The starting design is a 66-residue minibinder whose two main helices lie along one helix of its target, a LacI family DNA-binding transcriptional regulator from Pseudonocardiaceae.

Target sequence: MVPTIRTDHTRPVAEVLGHLLDLGHRRIARVSGPTPLLHTQARTAALLEGCTAASIKPTIVEGDYSEEAGAKLTAALLRQPEPPTAILYDNDVMAVAGLAAAAELDIAVPDQLSLVAWDDSTLCRLASPALTTMSVDVHEFGLTVAESVLERIDGVPVTPRWSPTARYIPRGTTAPPPIQASSTRGPR

Starting binder sequence: MKFFSEEEIEGFKEGFKKIKKRAKKKGFSKEEEKELLEEFVEKVDKEFGGYDPDFLSEFKKEKLKS

Here is the predicted structure of the unmutated complex.
Amino acid sequence: MVPTIRTDHTRPVAEVLGHLLDLGHRRIARVSGPTPLLHTQARTAALLEGCTAASIKPTIVEGDYSEEAGAKLTAALLRQPEPPTAILYDNDVMAVAGLAAAAELDIAVPDQLSLVAWDDSTLCRLASPALTTMSVDVHEFGLTVAESVLERIDGVPVTPRWSPTARYIPRGTTAPPPIQASSTRGPR
Amino acid sequence: MKFFSEEEIEGFKEGFKKIKKRAKKKGFSKEEEKELLEEFVEKVDKEFGGYDPDFLSEFKKEKLKS
């Protein structure tokens, strides 16, 4: 049977990737939620598909939505020999922790590193810079679920519904990647 | 720690109230009403589990008591 509530994860991931590619990013990482979760798998698959179409290979690491995971995984990504210039997080907490981890490493956001959160919370709006995020209309989702349950109460066939699709909200944590211009530290 | 805005929380509360009112109007038993409210919470929790587990847990406790 089809699920009564469906979520489109592909379009919002393609949207945020498109924005990052348009800015010029080619080294993109994802700090995902737990891999047993279906929405984690769907977002990862969507990112891989879009990156393959763009002839880039993302770095994907598994988080658990926690502050600790966000901080540790961001720091690990940024210590790589060719670190990502943009990181996508599966929630707001890991993204805020990532912003703090970048600051501890003296990596400027957005000038050296772009960060994108998922879910637009007070944390995202109050961060400095304020976090670019994929916003989910949680209010509308709650009402959508309620309509499904009301149909059961009324004894009518339950209508399959789409949950609200995440929307890209640009803020202060996204910018073009640093230029690797010929100023290769020469005698200048 | 609060991950949802007041407007987002009001959406959950509004949905919950509609379900409770409709179930009572249709003559559902207290046990049937509880099952319907649990279904609502579980569907919401499935989408947002892990974002604020303390909030959703406290929301379940508060709204299922009555």

The target helix offers a largely nonpolar stripe, running from Val138 and Phe141 through Val145 and Ala146 to Val149 and Ile153. The binder covers it with Phe4, Phe12, Ile19, Phe28, Leu36, Phe40, Val44 and Phe48. At one end, binder Arg22 and Glu39 form salt bridges with target Asp154 and Arg152; at the other, binder Tyr51 reaches Tyr65 in a target loop. The structures and all effects on binding described here are computed, not measured. Each trial mutates the binder and is compared with the reference, the best design up to that point.

The first trial changes glutamate 8 to threonine and glutamate 14 to histidine, in the first helix, where they rest against target Val138 and Leu143, respectively. The pair is predicted to destabilize the complex. Both new residues keep the same partners, so the contacts do not explain the loss, and neither mutation can be singled out.

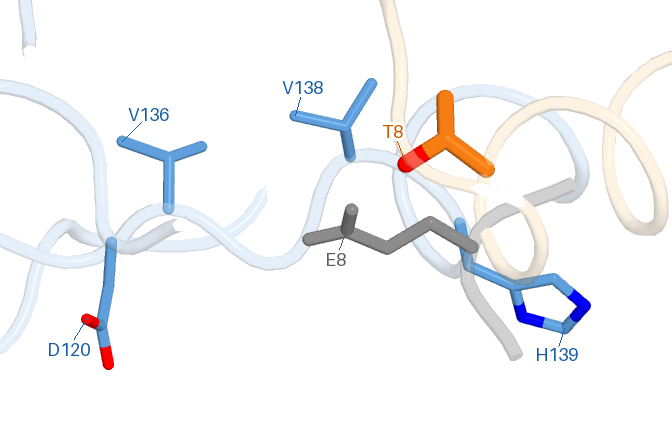
Glutamate 8 to threonine near target Val138 and His139, with the old side chain in gray, the new one in orange and target residues in blue. These views use one predicted model apiece and draw its polar contacts as dashes; a bond that most other predictions lack is treated as absent in the text.

The second trial changes glycine 15 to glutamate, at a point where the first helix just grazes target Leu143 and Ala146. A large reduction in affinity is expected. The glutamate hydrogen-bonds to target His139 and lies against Gly142 and Leu143, and binder Tyr51 gains contacts, but binder Phe4, Glu14 and Arg22 lose theirs with target Val138, Leu143 and Ile153. Glycine probably permits a close approach of the helices that a long, charged side chain disrupts.

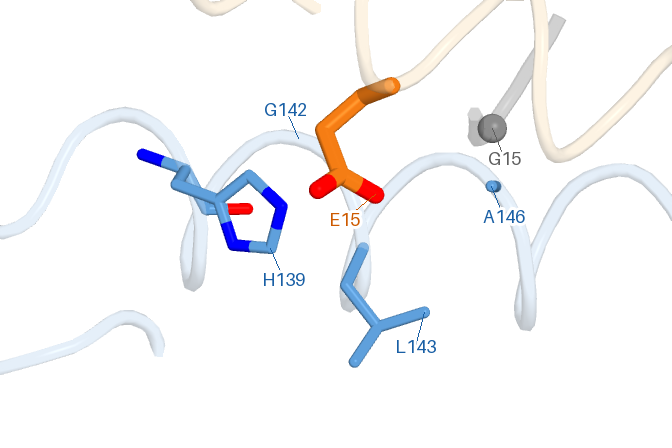
Glycine 15 to glutamate, with target His139, Gly142, Leu143 and Ala146.

The third trial changes leucine 36 to phenylalanine in the second helix, where the leucine sits against target Val149 and Ile153. This mutation is computed to be favorable, and the variant becomes the reference. The ring retains both contacts and also reaches target Arg152, suggesting that this end of the stripe has room for a broader nonpolar side chain.

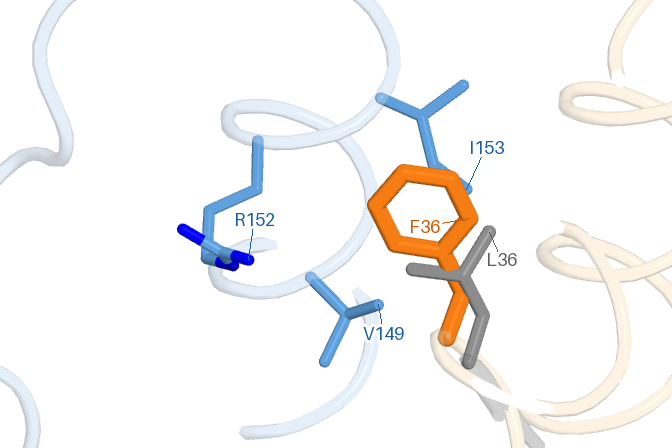
Leucine 36 to phenylalanine, with target Val149, Arg152 and Ile153.

The fourth trial combines glutamate 7 to tyrosine with glutamate 14 to lysine. These first-helix residues touch target His139 and Leu143, respectively. Predicted affinity is essentially unchanged, and the reference stands. The tyrosine stays on His139, the lysine only brushes Leu143, and binder Lys18 gains a salt bridge with target Glu147. Even a new ion pair need not bring a net gain, perhaps because exposed charges are already well solvated.

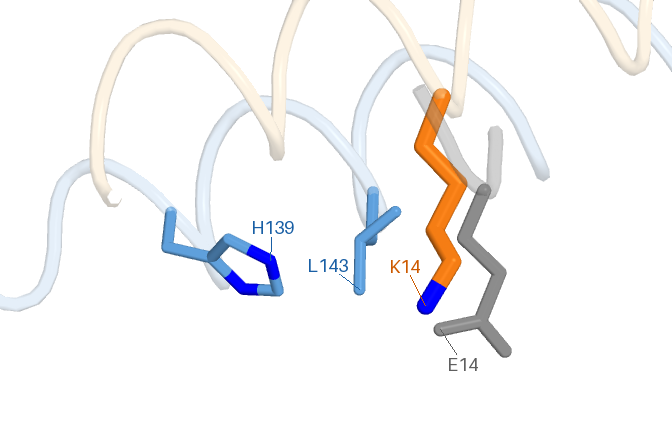
Glutamate 14 to lysine, with target His139 and Leu143.

The fifth trial changes phenylalanine 28 to tyrosine, in the loop that meets target Ile153, and phenylalanine 40 to alanine, where the second helix covers target Val145 and Ala146. Together they are computed to be neutral and are not retained. The tyrosine still meets Ile153, while the alanine makes only marginal contact with target Val145 and Val149. Losing a central ring is surprisingly well tolerated; the surrounding nonpolar residues may suffice to hold the interface.

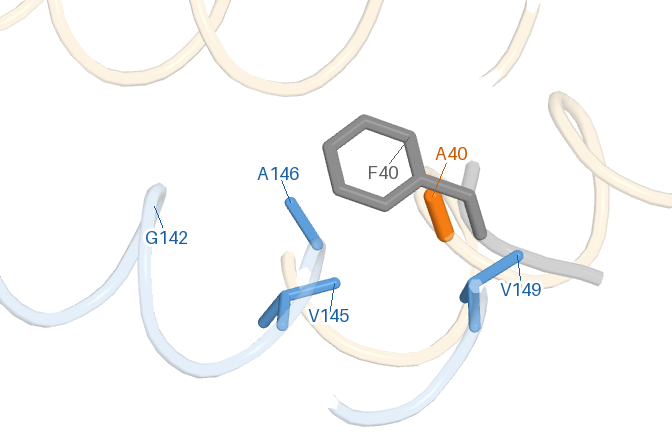
Phenylalanine 40 to alanine, with target Gly142, Val145, Ala146 and Val149.

The sixth trial changes arginine 22 to tyrosine and lysine 26 to valine. In the first helix, the arginine lies across target Leu150 and Ile153 and pairs with Asp154, while the lysine touches Ile153 and Asp154. The mutations are predicted to destabilize the complex severely. No reliable binding geometry emerges, so new contacts cannot be described. Removing both positive charges beside Asp154 is a plausible cause, although their shares are unresolved.

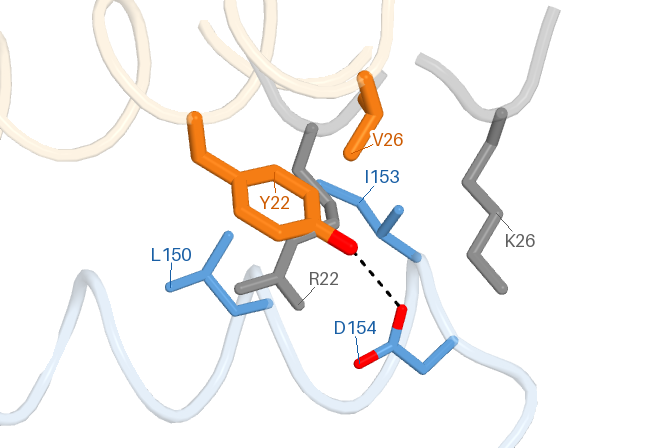
Arginine 22 to tyrosine and lysine 26 to valine, with target Leu150, Ile153 and Asp154.

The seventh trial alters two loop residues, phenylalanine 3 to aspartate and glycine 49 to proline. The phenylalanine lightly touches target Asp92, and the glycine has no consistent partner. The pair is expected to enhance affinity, and both mutations enter the reference. The aspartate makes no lasting contact, but the proline settles against target Leu37 and Tyr65. Binder Lys2 gains a salt bridge with target Asp92 and binder Phe40 reaches Gly142, while binder Ile19, Val44 and Tyr51 each give up a contact. Proline may stiffen the loop while adding nonpolar surface, though the trial does not isolate its effect.

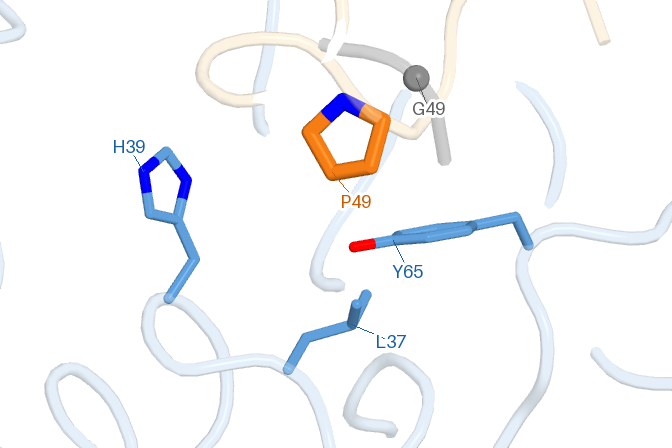
Glycine 49 to proline, with target Leu37, His39 and Tyr65.

The eighth trial changes phenylalanine 40 to aspartate and valine 44 to threonine in the second helix. The phenylalanine covers target Gly142, Val145 and Ala146, and the valine meets Phe141. The result is computed to be strongly unfavorable, and the binder can no longer be placed with confidence. Since alanine was tolerated at position 40, the likelier problem is the cost of burying a charge and a hydroxyl against nonpolar surface, rather than loss of the ring itself.

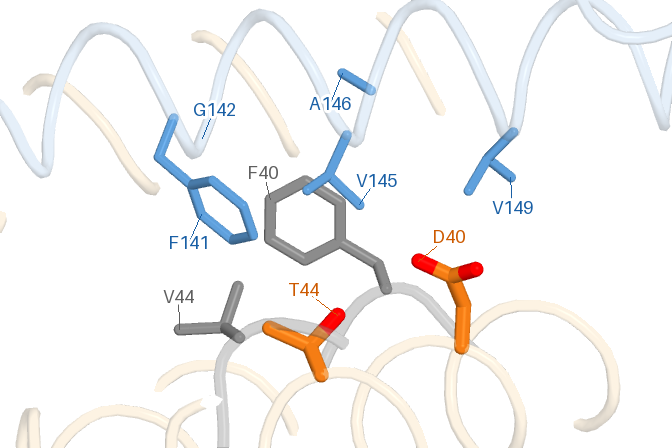
Phenylalanine 40 to aspartate and valine 44 to threonine, laid onto the earlier design's pose, with target Phe141, Gly142, Val145 and Ala146.

The ninth trial pairs glutamate 8 to leucine with lysine 46 to alanine. The glutamate rests on target Val138, and the lysine, in the second helix, skims target His39. Affinity is expected to fall. The leucine keeps Val138 and the alanine has no stable partner. Despite gains by binder Phe4, Glu14 and Ile19, binder Lys2 loses its salt bridge with target Asp92, and binder Phe12 leaves Val138. Both variants lacking Glu8 have fared worse, which suggests a preference for it, but each carries a second mutation.

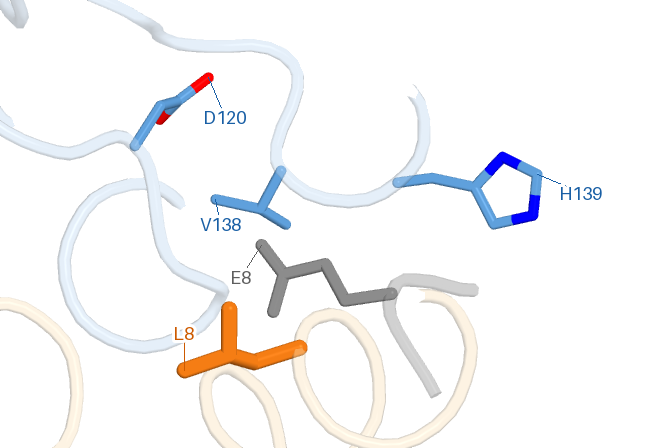
Glutamate 8 to leucine, with target Asp120, Val138 and His139.

The tenth trial changes isoleucine 19 to valine in the first helix, where the isoleucine contacts target Val149 and Ile153. This is predicted to destabilize the complex greatly. The valine touches Ala146 and Val149 but no longer Ile153. Binder Phe12 and Val44 gain contacts, whereas binder Lys18 loses target Leu150 and binder Lys2 loses Asp92. Removing one methylene group appears to shift the seating of the binder well beyond the mutated site.

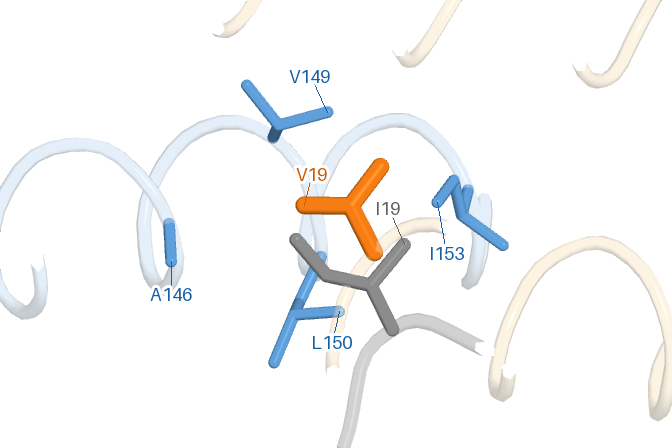
Isoleucine 19 to valine, with target Ala146, Val149, Leu150 and Ile153.

The eleventh trial changes lysine 2 to arginine and glycine 50 to serine, both in loops. The lysine forms salt bridges with target Asp92 and Asp119, and the glycine lies at the fringe of target Tyr65. The combination is predicted to stabilize the complex and is adopted as the reference. The arginine keeps the Asp92 bridge, lies against target Val93 and Ser121, and hydrogen-bonds to the backbone of Asp120. The serine contacts Tyr65 and hydrogen-bonds to Asp119. Binder Tyr51 also reaches Asp119, and binder Met1 forms a backbone-to-backbone hydrogen bond with Tyr65. Both new side chains are hydrogen-bond donors, which probably suits this acidic region.

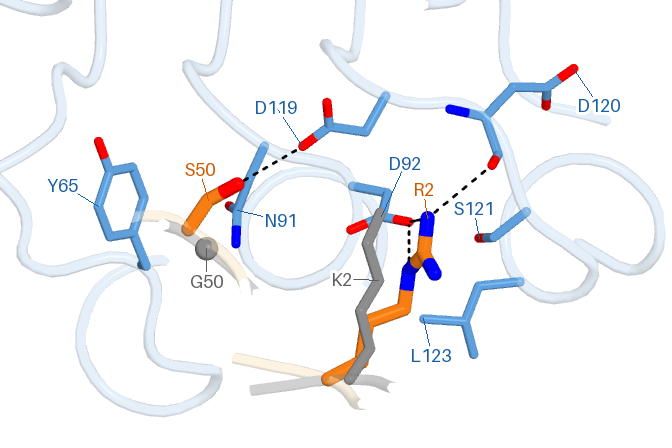
Lysine 2 to arginine and glycine 50 to serine, with target Tyr65, Asp92, Asp119, Asp120 and Ser121.

The twelfth trial changes lysine 26 to arginine, at the first-helix position touching target Ile153 and Asp154. The computed effect is negligible, so the lysine stays. The arginine keeps both contacts and adds a salt bridge with Asp154, which may contribute little because binder Arg22 already pairs with that carboxylate.

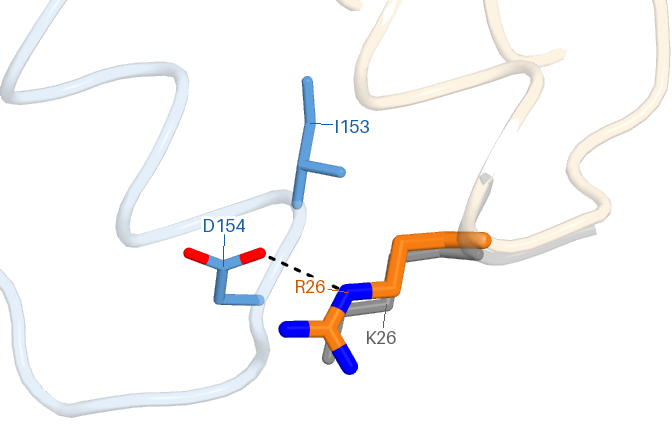
Lysine 26 to arginine, with target Ile153 and Asp154.

The thirteenth trial combines glutamate 14 to lysine with lysine 43 to methionine. The glutamate touches target Leu143, and the lysine lies against target Val145 from the second helix. No appreciable change in affinity is expected, and the reference is kept. Both contacts persist, and the methionine also reaches target Ile5. Position 14 has now accepted a charge reversal twice, implying that its charge matters little.

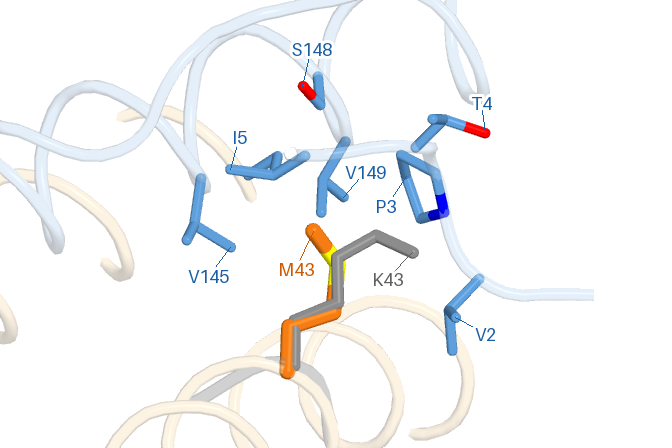
Lysine 43 to methionine, with target Ile5, Val145, Ser148 and Val149.

The fourteenth trial changes arginine 2 to tyrosine and glutamate 39 to glycine. The arginine engages target Asp92, Val93, Asp120 and Ser121, while the glutamate pairs with target Arg152 from the second helix. These mutations are computed to be unfavorable. The tyrosine lies against target Val93 and Leu123 without the polar interactions, the glycine has no regular contact, and binder Met1 loses its hydrogen bond to target Tyr65. The lost salt bridges may contribute, as may the poor helix propensity of glycine.

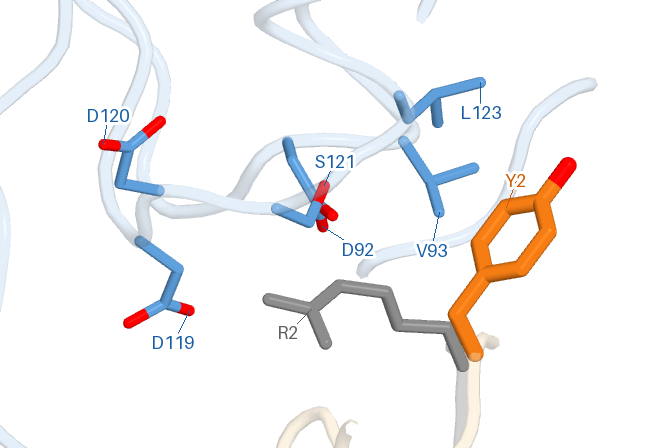
Arginine 2 to tyrosine, with target Asp92, Val93, Asp120, Ser121 and Leu123.

The fifteenth trial changes glutamate 39 to phenylalanine, at the position that forms the salt bridge with target Arg152. The complex is predicted to be about as stable as before, and the glutamate is retained. The ring rests on target Val149 and Arg152, while binder Tyr51 loses target Asp119. The salt bridge thus seems replaceable, at least by a side chain that supplies packing instead.

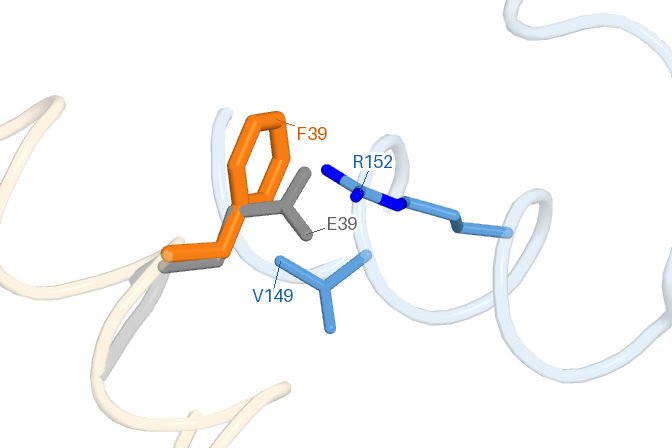
Glutamate 39 to phenylalanine, with target Val149 and Arg152.

The sixteenth trial joins phenylalanine 28 to tyrosine with lysine 43 to methionine; the original residues contact target Ile153 and Val145, respectively. Expected affinity holds level, leaving the reference in place. Both contacts survive, the tyrosine adds a hydrogen bond to the Ile153 backbone, and the methionine touches target Pro3. These additions may be too peripheral to matter.

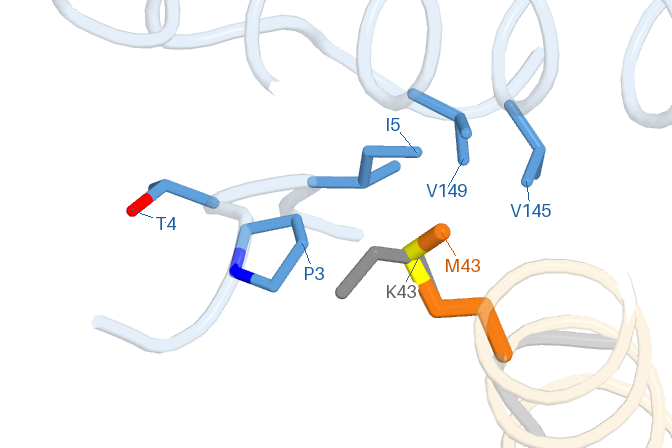
Lysine 43 to methionine, with target Pro3, Ile5, Val145 and Val149.

The seventeenth trial changes lysine 43 to methionine alone, again at the contact with target Val145. The mutation is computed to be neutral and is not kept. Methionine touches only Val145 here, so its reach toward the target's N-terminus is inconsistent. Either residue can presumably supply the aliphatic chain that this contact uses.

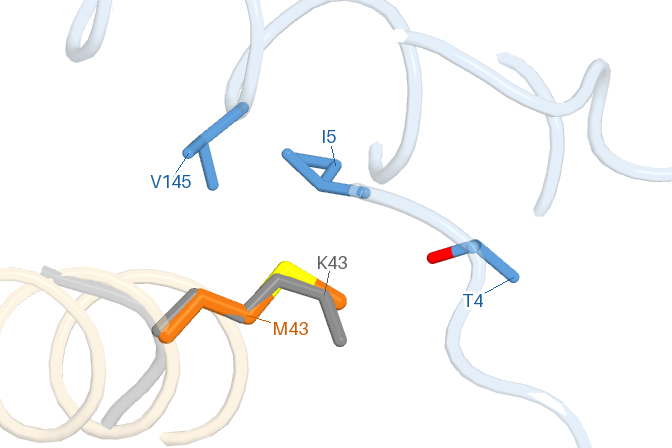
Lysine 43 to methionine, with target Thr4, Ile5 and Val145.

The best design overall is the one from the eleventh trial, which carries lysine 2 to arginine, phenylalanine 3 to aspartate, leucine 36 to phenylalanine, glycine 49 to proline and glycine 50 to serine. It is expected to have much higher affinity than the starting design, and its interface is modelled with confidence.

Final binder sequence: MRDFSEEEIEGFKEGFKKIKKRAKKKGFSKEEEKEFLEEFVEKVDKEFPSYDPDFLSEFKKEKLKS

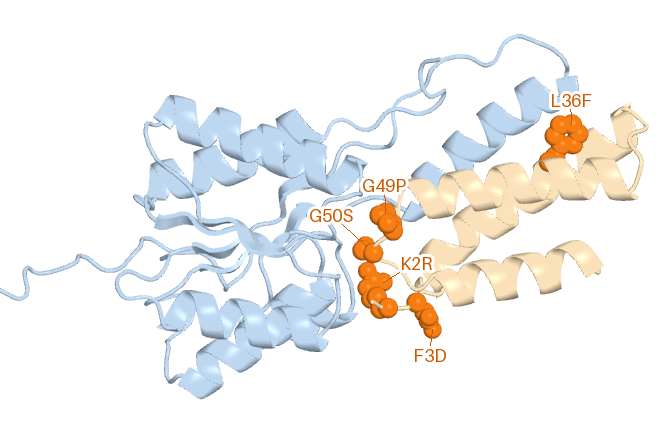
The whole final complex, with the target in pale blue, the binder in pale orange and side chains that differ from the start as orange spheres.

For this target, the predictions favor close nonpolar coverage of the stripe from Val138 to Ile153. On the binder, this means isoleucine rather than valine at position 19, phenylalanine rather than leucine at 36, and glycine rather than glutamate at 15, where the helices approach each other. Binder Phe4, Phe12 and Phe48 cover target Val138, though they were never varied. Positions 40 and 44 are best left nonpolar, even if 40 need not be large.

Around the stripe, the predictions favor keeping Glu8, retaining long basic side chains at 22 and 26 beside target Asp154, and engaging the target loops with Arg2 at Asp92, Pro49 at Leu37 and Tyr65, and Ser50 at Asp119; the evidence for each comes from paired mutations. Binder positions 14, 28, 39 and 43 tolerate some substitution without evident gain. The changes to avoid are those that crowd position 15, shorten position 19, bury polar groups on the stripe, or strip the positive charges facing the target's aspartates.